# Fitting a nanobody to an acidic patch on ribosomal protein uL23

A glutamate near the start of a helix offers a binder both a negatively charged side chain and an exposed piece of backbone. It belongs to our target, the large ribosomal subunit protein uL23 N-terminal domain-containing protein from Oomycota. The binder is a 124-residue nanobody.

Target sequence: MAKPTTTKNTAGKKAAQVSRKILKGSHGKAVKRRTKVHFYKPKTLKLSRAPKYARKSVATRNKMDKYRIIKAPVTTEPAMKKIEDHNTLVFTVDILANKRQIKDAMKQMYDIKCQKVNTLIRPNGQKKAYVRLTPDYDALDVANRIGVI

Starting nanobody: EVQLVESGGGLVRAGGSLRLSCAASLRSDDIRPYNMGWFRQDPGKEREFVAAITWERGRTSYPDSVKGRFTISKDNARNAVYLQMNNLKPEDTAVYYCAVLVFRRDTGDGQNYWGQGTQVTVSS

The predicted pose of the binder on its target:
Amino acid sequence: MAKPTTTKNTAGKKAAQVSRKILKGSHGKAVKRRTKVHFYKPKTLKLSRAPKYARKSVATRNKMDKYRIIKAPVTTEPAMKKIEDHNTLVFTVDILANKRQIKDAMKQMYDIKCQKVNTLIRPNGQKKAYVRLTPDYDALDVANRIGVI
Amino acid sequence: EVQLVESGGGLVRAGGSLRLSCAASLRSDDIRPYNMGWFRQDPGKEREFVAAITWERGRTSYPDSVKGRFTISKDNARNAVYLQMNNLKPEDTAVYYCAVLVFRRDTGDGQNYWGQGTQVTVSS
């Protein structure tokens, strides 16, 4: 009967530890309890896909065009100050539009290059985009050209 | 709440000059001007931006088609802007509209106002 190694044993502690191990035995592995929110699924064989048919038989058209993406300029006083102070145009955009789509739409609609686009969702559910132009473009000139004034 | 009065339009030969004036009458203390400028429109065409000037800082803006020929200026005491048009070309023929963007003090919302327009005709 092999006794498992224990640390800091005294005669009384050692006797108690031996008694517990005799009663429980020393065979079989305890299952490791896993309480973390973590996926422990083992790796399995990764097989190549061998599709018998195409996922799509016909390509769909792009529904997210420049006219859907850019809805309207925001004409509030803070938005107009962004034009003068930070070279930034403010627009209401489609809630499903991402920053890359917004950049591409600005290039297509107004022929301007965007340095950075920040977005937020307003409490009323509309997405607002802060479109900072590259230094080659003046936001005031662009705003006047599109008629924001 | 805002009335715009344009003047100074007329007929001029190519290469000539005209000076347009626009005075804004602000009928409410609840609004303040931010930006004022000029647009032009040929019949059957879309309105084209011509010039603008910001009210506080006096920054000017022009499209390439008029840059170097047109100059906008302002008189804040009279709530007026002026458009000096030099070296006029027949393609500058249009109805010229004055416009102003004002902000409401209580909400910060912007609103545009437009004049009735003044005719500018440039003959060959």

All structures and outcomes here are computed, and none has been confirmed by experiment. Numbering runs sequentially along each chain and follows no antibody scheme.

That glutamate is the target's E77. At the start, it forms a salt bridge with the binder's R32 and a backbone hydrogen bond with the binder's G108. The target also presents acidic E84, D85, D138 and D141, and nonpolar M80, L140 and I149. The nanobody meets them with its binding loops, CDR1, CDR2 and CDR3, and part of its framework. Each design below makes substitutions in the best binder so far, called the template.

## The helical face and its E77 edge

The verdict on Y34V with S61N is greatly reduced predicted binding. In the template, CDR1's Y34 lies against the target's M80 and E84, hydrogen bonding to E84 and the M80 backbone. CDR2's S61 hydrogen bonds to the target's D141 and N144. Valine lacks tyrosine's reach and hydroxyl, and asparagine needs more room than serine. Either could matter, but the model cannot place this design reliably.

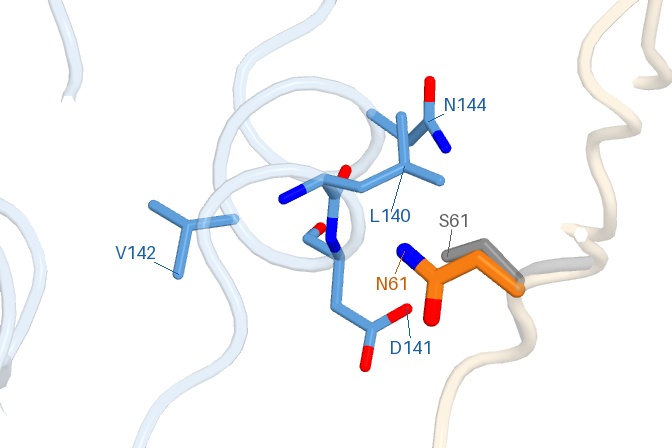
S61N, laid onto the earlier design's pose near target D141 and N144, with the old side chain gray, the new one orange and target residues blue. Only one of the repeated predictions is pictured each time, with dashes for its possible hydrogen bonds; some don't hold up in repeat predictions, and the text doesn't count them.

Next, the binder receives W55M and F103L. The predicted outcome for binding is an improvement. Position 55 in CDR2 has no lasting target contact before or after. In CDR3, F103 touches the target's T76, E77 and M80, while leucine keeps only E77. New hydrogen bonds run from the binder's G110 backbone to target T75, and from its N112 to the target's V148 backbone. The smaller side chain may let the loop settle, though W55M could contribute. Both substitutions enter the template.

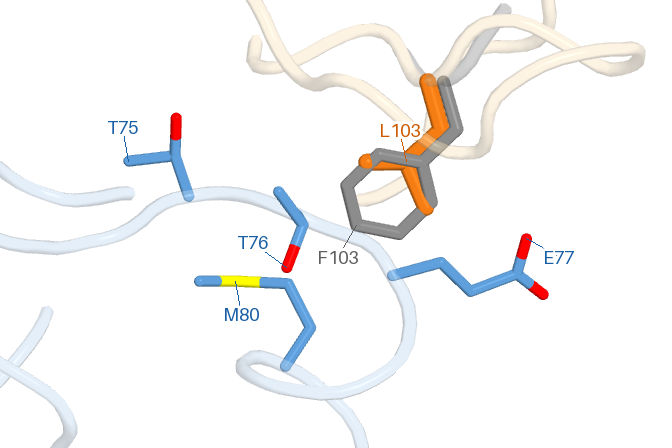
F103L beside target T75, T76, E77 and M80.

Per the model, A52N with G108F probably lowers affinity for the target. Binder position 52 rests on target N144 either way, and F108 keeps the backbone bond to target E77 while also leaning against it. The losses lie elsewhere: the binder's N35 loses its hydrogen bond to N144, and framework F39 leaves the target's G147 and I149. The added bulk may shift the nanobody.

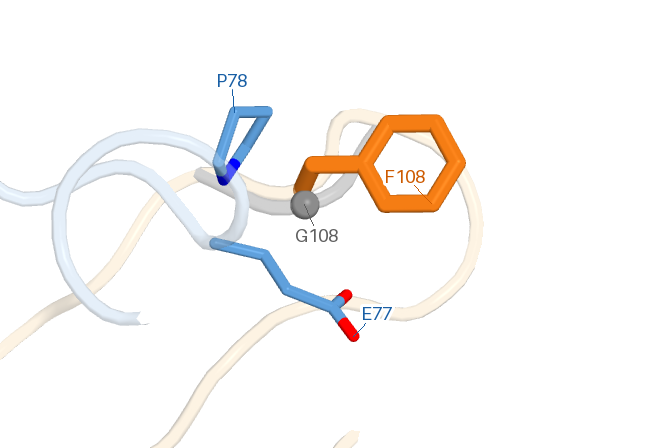
G108F next to target E77 and P78.

So, the T54K and L103Y design versus the template: it is predicted to bind far more weakly. The template's T54 sits on target L140, and its L103 on target E77. A charge beside L140 or a large polar ring beside E77 could be awkward, but there is no trustworthy pose in which to check.

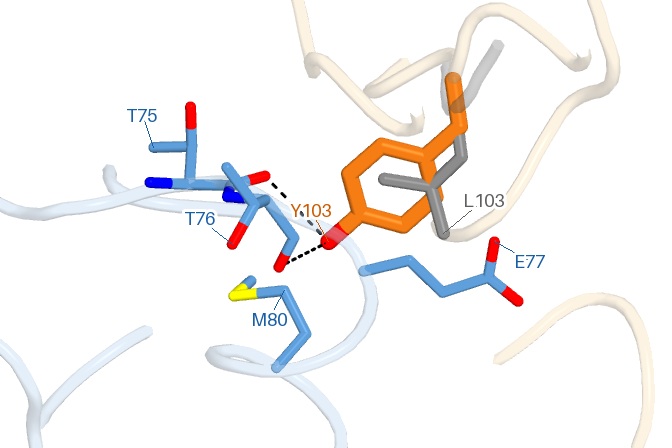
L103Y among target T75, T76, E77 and M80.

## CDR1 against M80 and E84

Our model suggests that Y34I with T54R severely hinders recognition of the target. Isoleucine still touches target M80 but cannot make tyrosine's hydrogen bond to E84. Arginine keeps contact with target L140 and adds a salt bridge to E84, while the binder's N112 loses its bond to target V148. The new charge pair apparently cannot make up for what is lost.

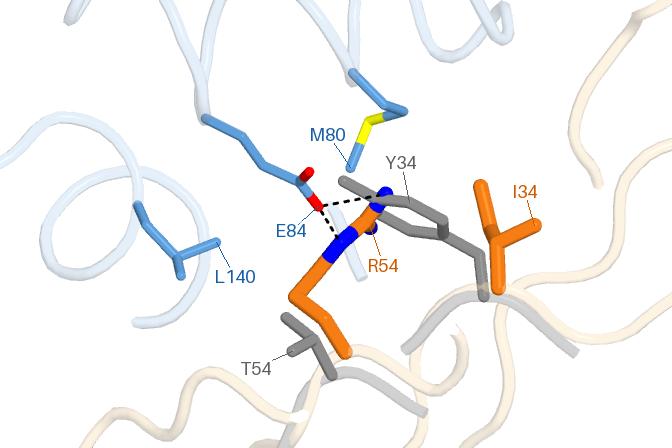
Y34I and T54R with target M80, E84 and L140.

For Y34F with N35P, the computed verdict is much weaker binding. No dependable pose emerges. Phenylalanine lacks the hydroxyl that reaches target E84, and proline removes the amide that bonds to target N144 while restricting the binder's backbone. Lost hydrogen bonds and a distorted loop are both plausible causes.

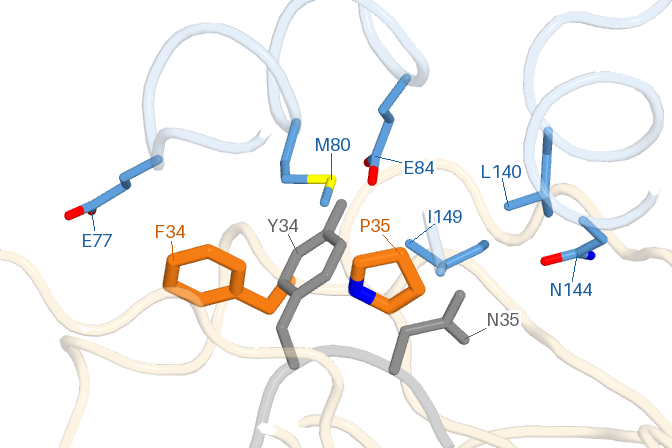
Y34F and N35P near target M80, E84, N144 and I149.

## CDR3 along T75 to P78

The binder now takes G108R and D109S, and predicted binding stays about the same. Arginine preserves the backbone bond to target E77, adds a salt bridge with it and lies against P78. Binder position 109 only grazes the target's T75 and T76 in either form. The contacts do not explain why these additions bring no clear gain, and the template stays.

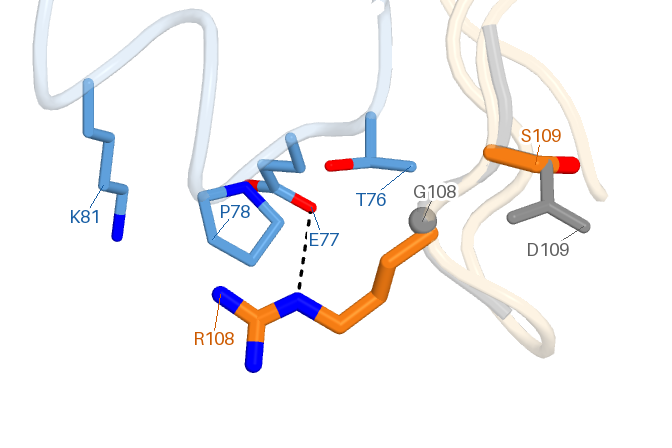
G108R and D109S beside target T76, E77, P78 and K81.

According to the model, L103Q with D109P probably cuts affinity sharply. Glutamine hydrogen bonds to the target backbone at T75 and E77, and the binder's T54 and R57 gain contacts with target E84. However, the backbone bond between binder G108 and target E77 disappears, as does the contact of binder F39 with target G147. A rigid proline next to G108 may bend the loop out of register, though glutamine could also move it.

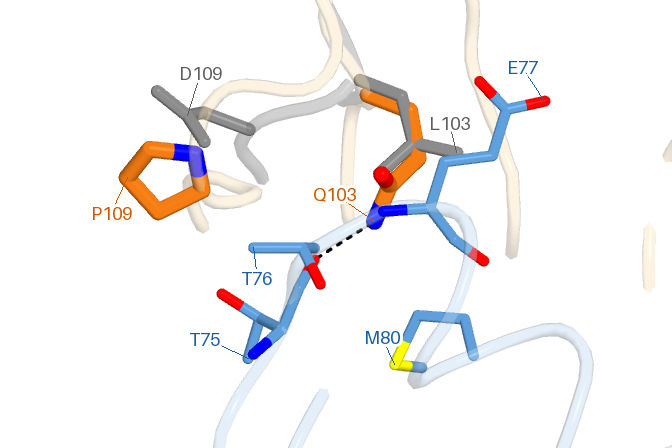
L103Q and D109P with target T75, T76, E77 and M80.

## N144 and the surrounding acids

Set against the template, the N35F and G108T design is expected to bind more weakly. Phenylalanine trades the hydrogen bond to target N144 for wider nonpolar contact across M80, L140 and I149. Threonine keeps the backbone bond to target E77. The binder's T54 and S61 gain contacts, but its F39, F49 and A52 part from target G147, R145 and N144, respectively. The ring may prop that side of the interface open.

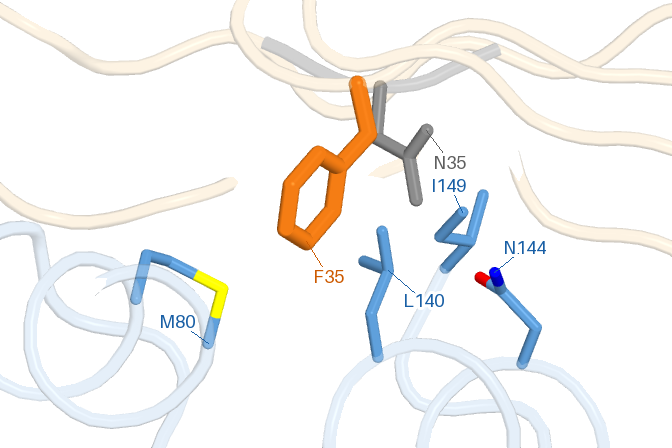
N35F among target M80, L140, N144 and I149.

The model suggests that R32K with L103K strongly impairs recognition. Both original residues contact target E77, so lysines might seem a natural match, yet the design finds no convincing placement. Lysine may be a poor stand-in for arginine's broad, flat charged group, or for leucine's compact nonpolar surface.

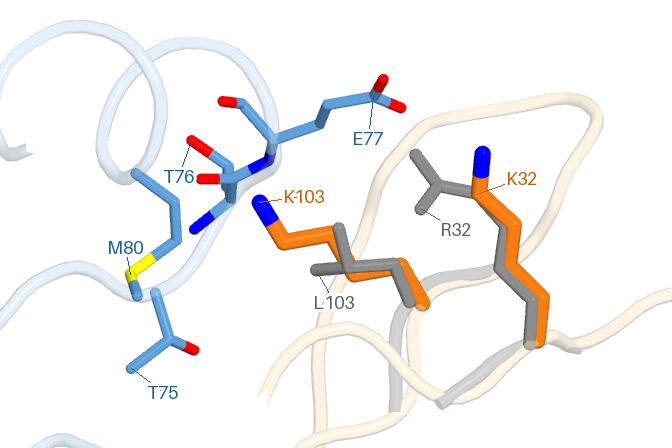
R32K and L103K around target T76, E77 and M80.

The verdict on T54K with R59D is a large drop in predicted binding. Lysine forms a salt bridge with target E84 but gives up threonine's contact with L140. Aspartate loses both the salt bridge to target D138 and arginine's contact with L140. The binder's N35 and A52 also let go of target N144. Reversing a charge that faces an acid is a likely cost, although T54K cannot be cleared.

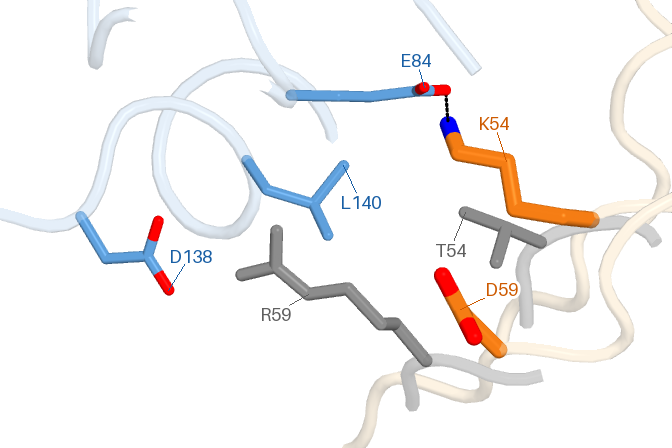
T54K and R59D with target E84, D138 and L140.

N35L and R57D go into the binder, and the modelled outcome is a decline in binding. Leucine stays against target I149 but cannot hydrogen bond to N144. Aspartate gives up the salt bridge to target D85 and puts a negative charge near E84, where repulsion is likely. Binder F39 also leaves target G147, and binder G110 loses a hydrogen bond to target T75.

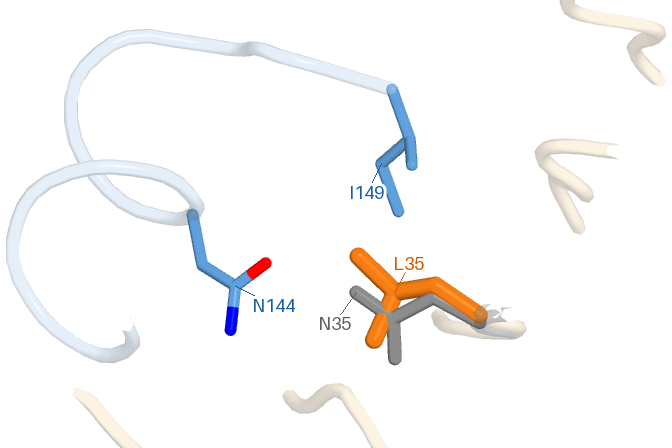
N35L next to target N144 and I149.

## The target's terminal I149 and the acidic rim

Per the model, G108R with N112I probably boosts affinity. Arginine again adds a salt bridge to target E77 and contact with P78. Isoleucine exchanges a hydrogen bond to the target's V148 backbone for nonpolar contact with I149. Meanwhile, binder F39 leaves I149, and binder S61 loses its bond to target N144. Since G108R with D109S is neutral, N112I may supply the gain, but D109S could have masked a benefit from arginine. G108R and N112I both join the template.

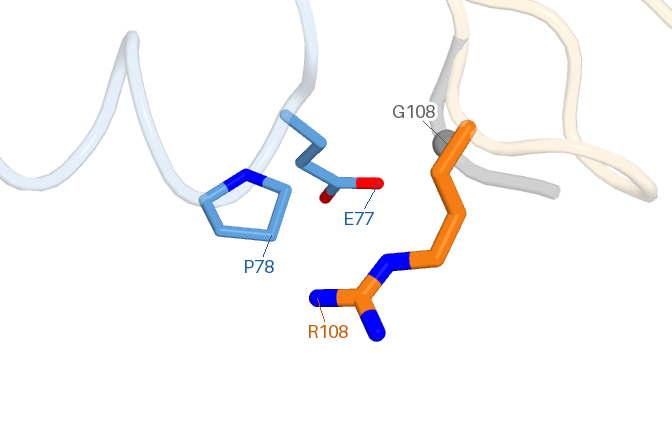
G108R beside target E77 and P78.

Compared with this new template, the R57G and R59Q design is predicted to bind far more weakly. Glycine loses the salt bridge to target D85. Glutamine merely brushes target L140, where R59 rests on it, pairs with D138 and hydrogen bonds to the E84 backbone. Removing both positive charges probably loosens CDR2's hold on this acidic surface.

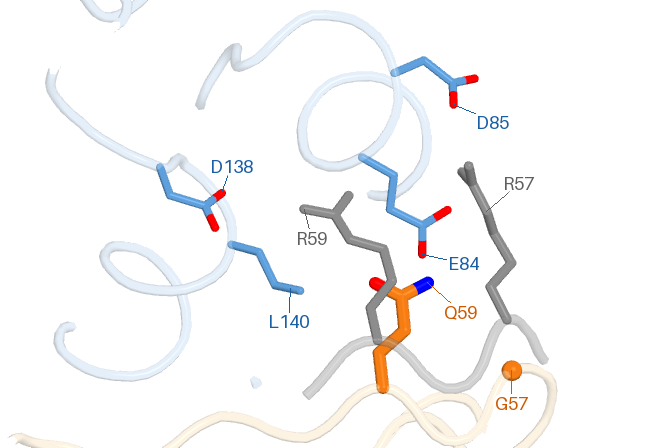
R57G and R59Q facing target E84, D85, D138 and L140.

Our model suggests that R32N with Y34K greatly hinders recognition. Asparagine cannot reproduce the salt bridge to target E77. Lysine could in principle pair with target E84, but it has no ring to lay on M80. These are chemical inferences, since the design's pose is too uncertain to read.

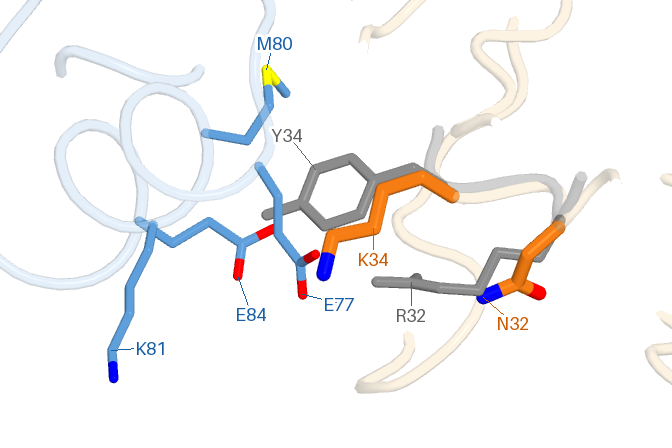
R32N and Y34K near target E77, M80, K81 and E84.

## The whole interface

The best design carries W55M, F103L, G108R and N112I. It is predicted to bind far better than the starting nanobody, with moderate confidence in the modelled interface.

Final nanobody: EVQLVESGGGLVRAGGSLRLSCAASLRSDDIRPYNMGWFRQDPGKEREFVAAITMERGRTSYPDSVKGRFTISKDNARNAVYLQMNNLKPEDTAVYYCAVLVLRRDTRDGQIYWGQGTQVTVSS

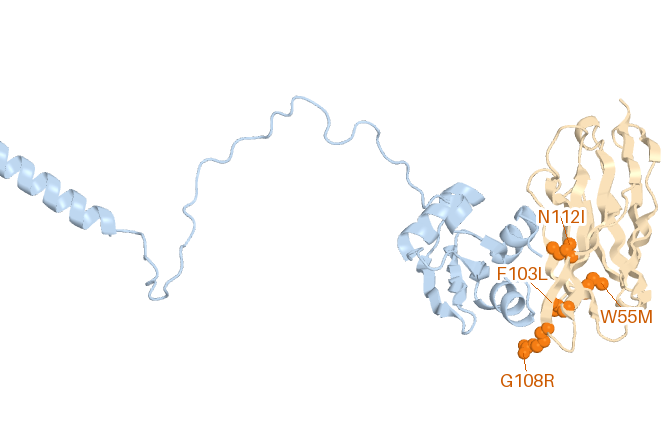
The final complex, with the target pale blue, the binder pale orange and the side chains that differ from the start as orange spheres.

Because substitutions come in pairs, preferences at single positions remain inferences. The predictions favor arginines facing the target's acids: binder R32 and R108 at E77, R57 at D85, and R59 at D138. In CDR1, they favor side chains that combine close contact with a hydrogen bond, namely tyrosine at 34 for target M80 and E84, and asparagine at 35 for target I149 and N144.

In CDR3, the favored arrangement has leucine at 103, isoleucine at 112 against target I149, and a backbone that pairs with target E77 and T75 through binder positions 108 and 110. CDR2 keeps small residues at 52, 54 and 61. The binder's L101, F39 and F49 add nonpolar contact, though no design tests them.

The predictions argue against acids at binder positions 57 and 59, prolines at 35 and 109, and trading CDR1's hydrogen bonds for nonpolar contact. Positive charge alone is not enough, since every design with lysine at 32, 34, 54 or 103, or arginine at 54, fares far worse. This target appears to want charge where it leaves the close fit and the backbone pairing intact.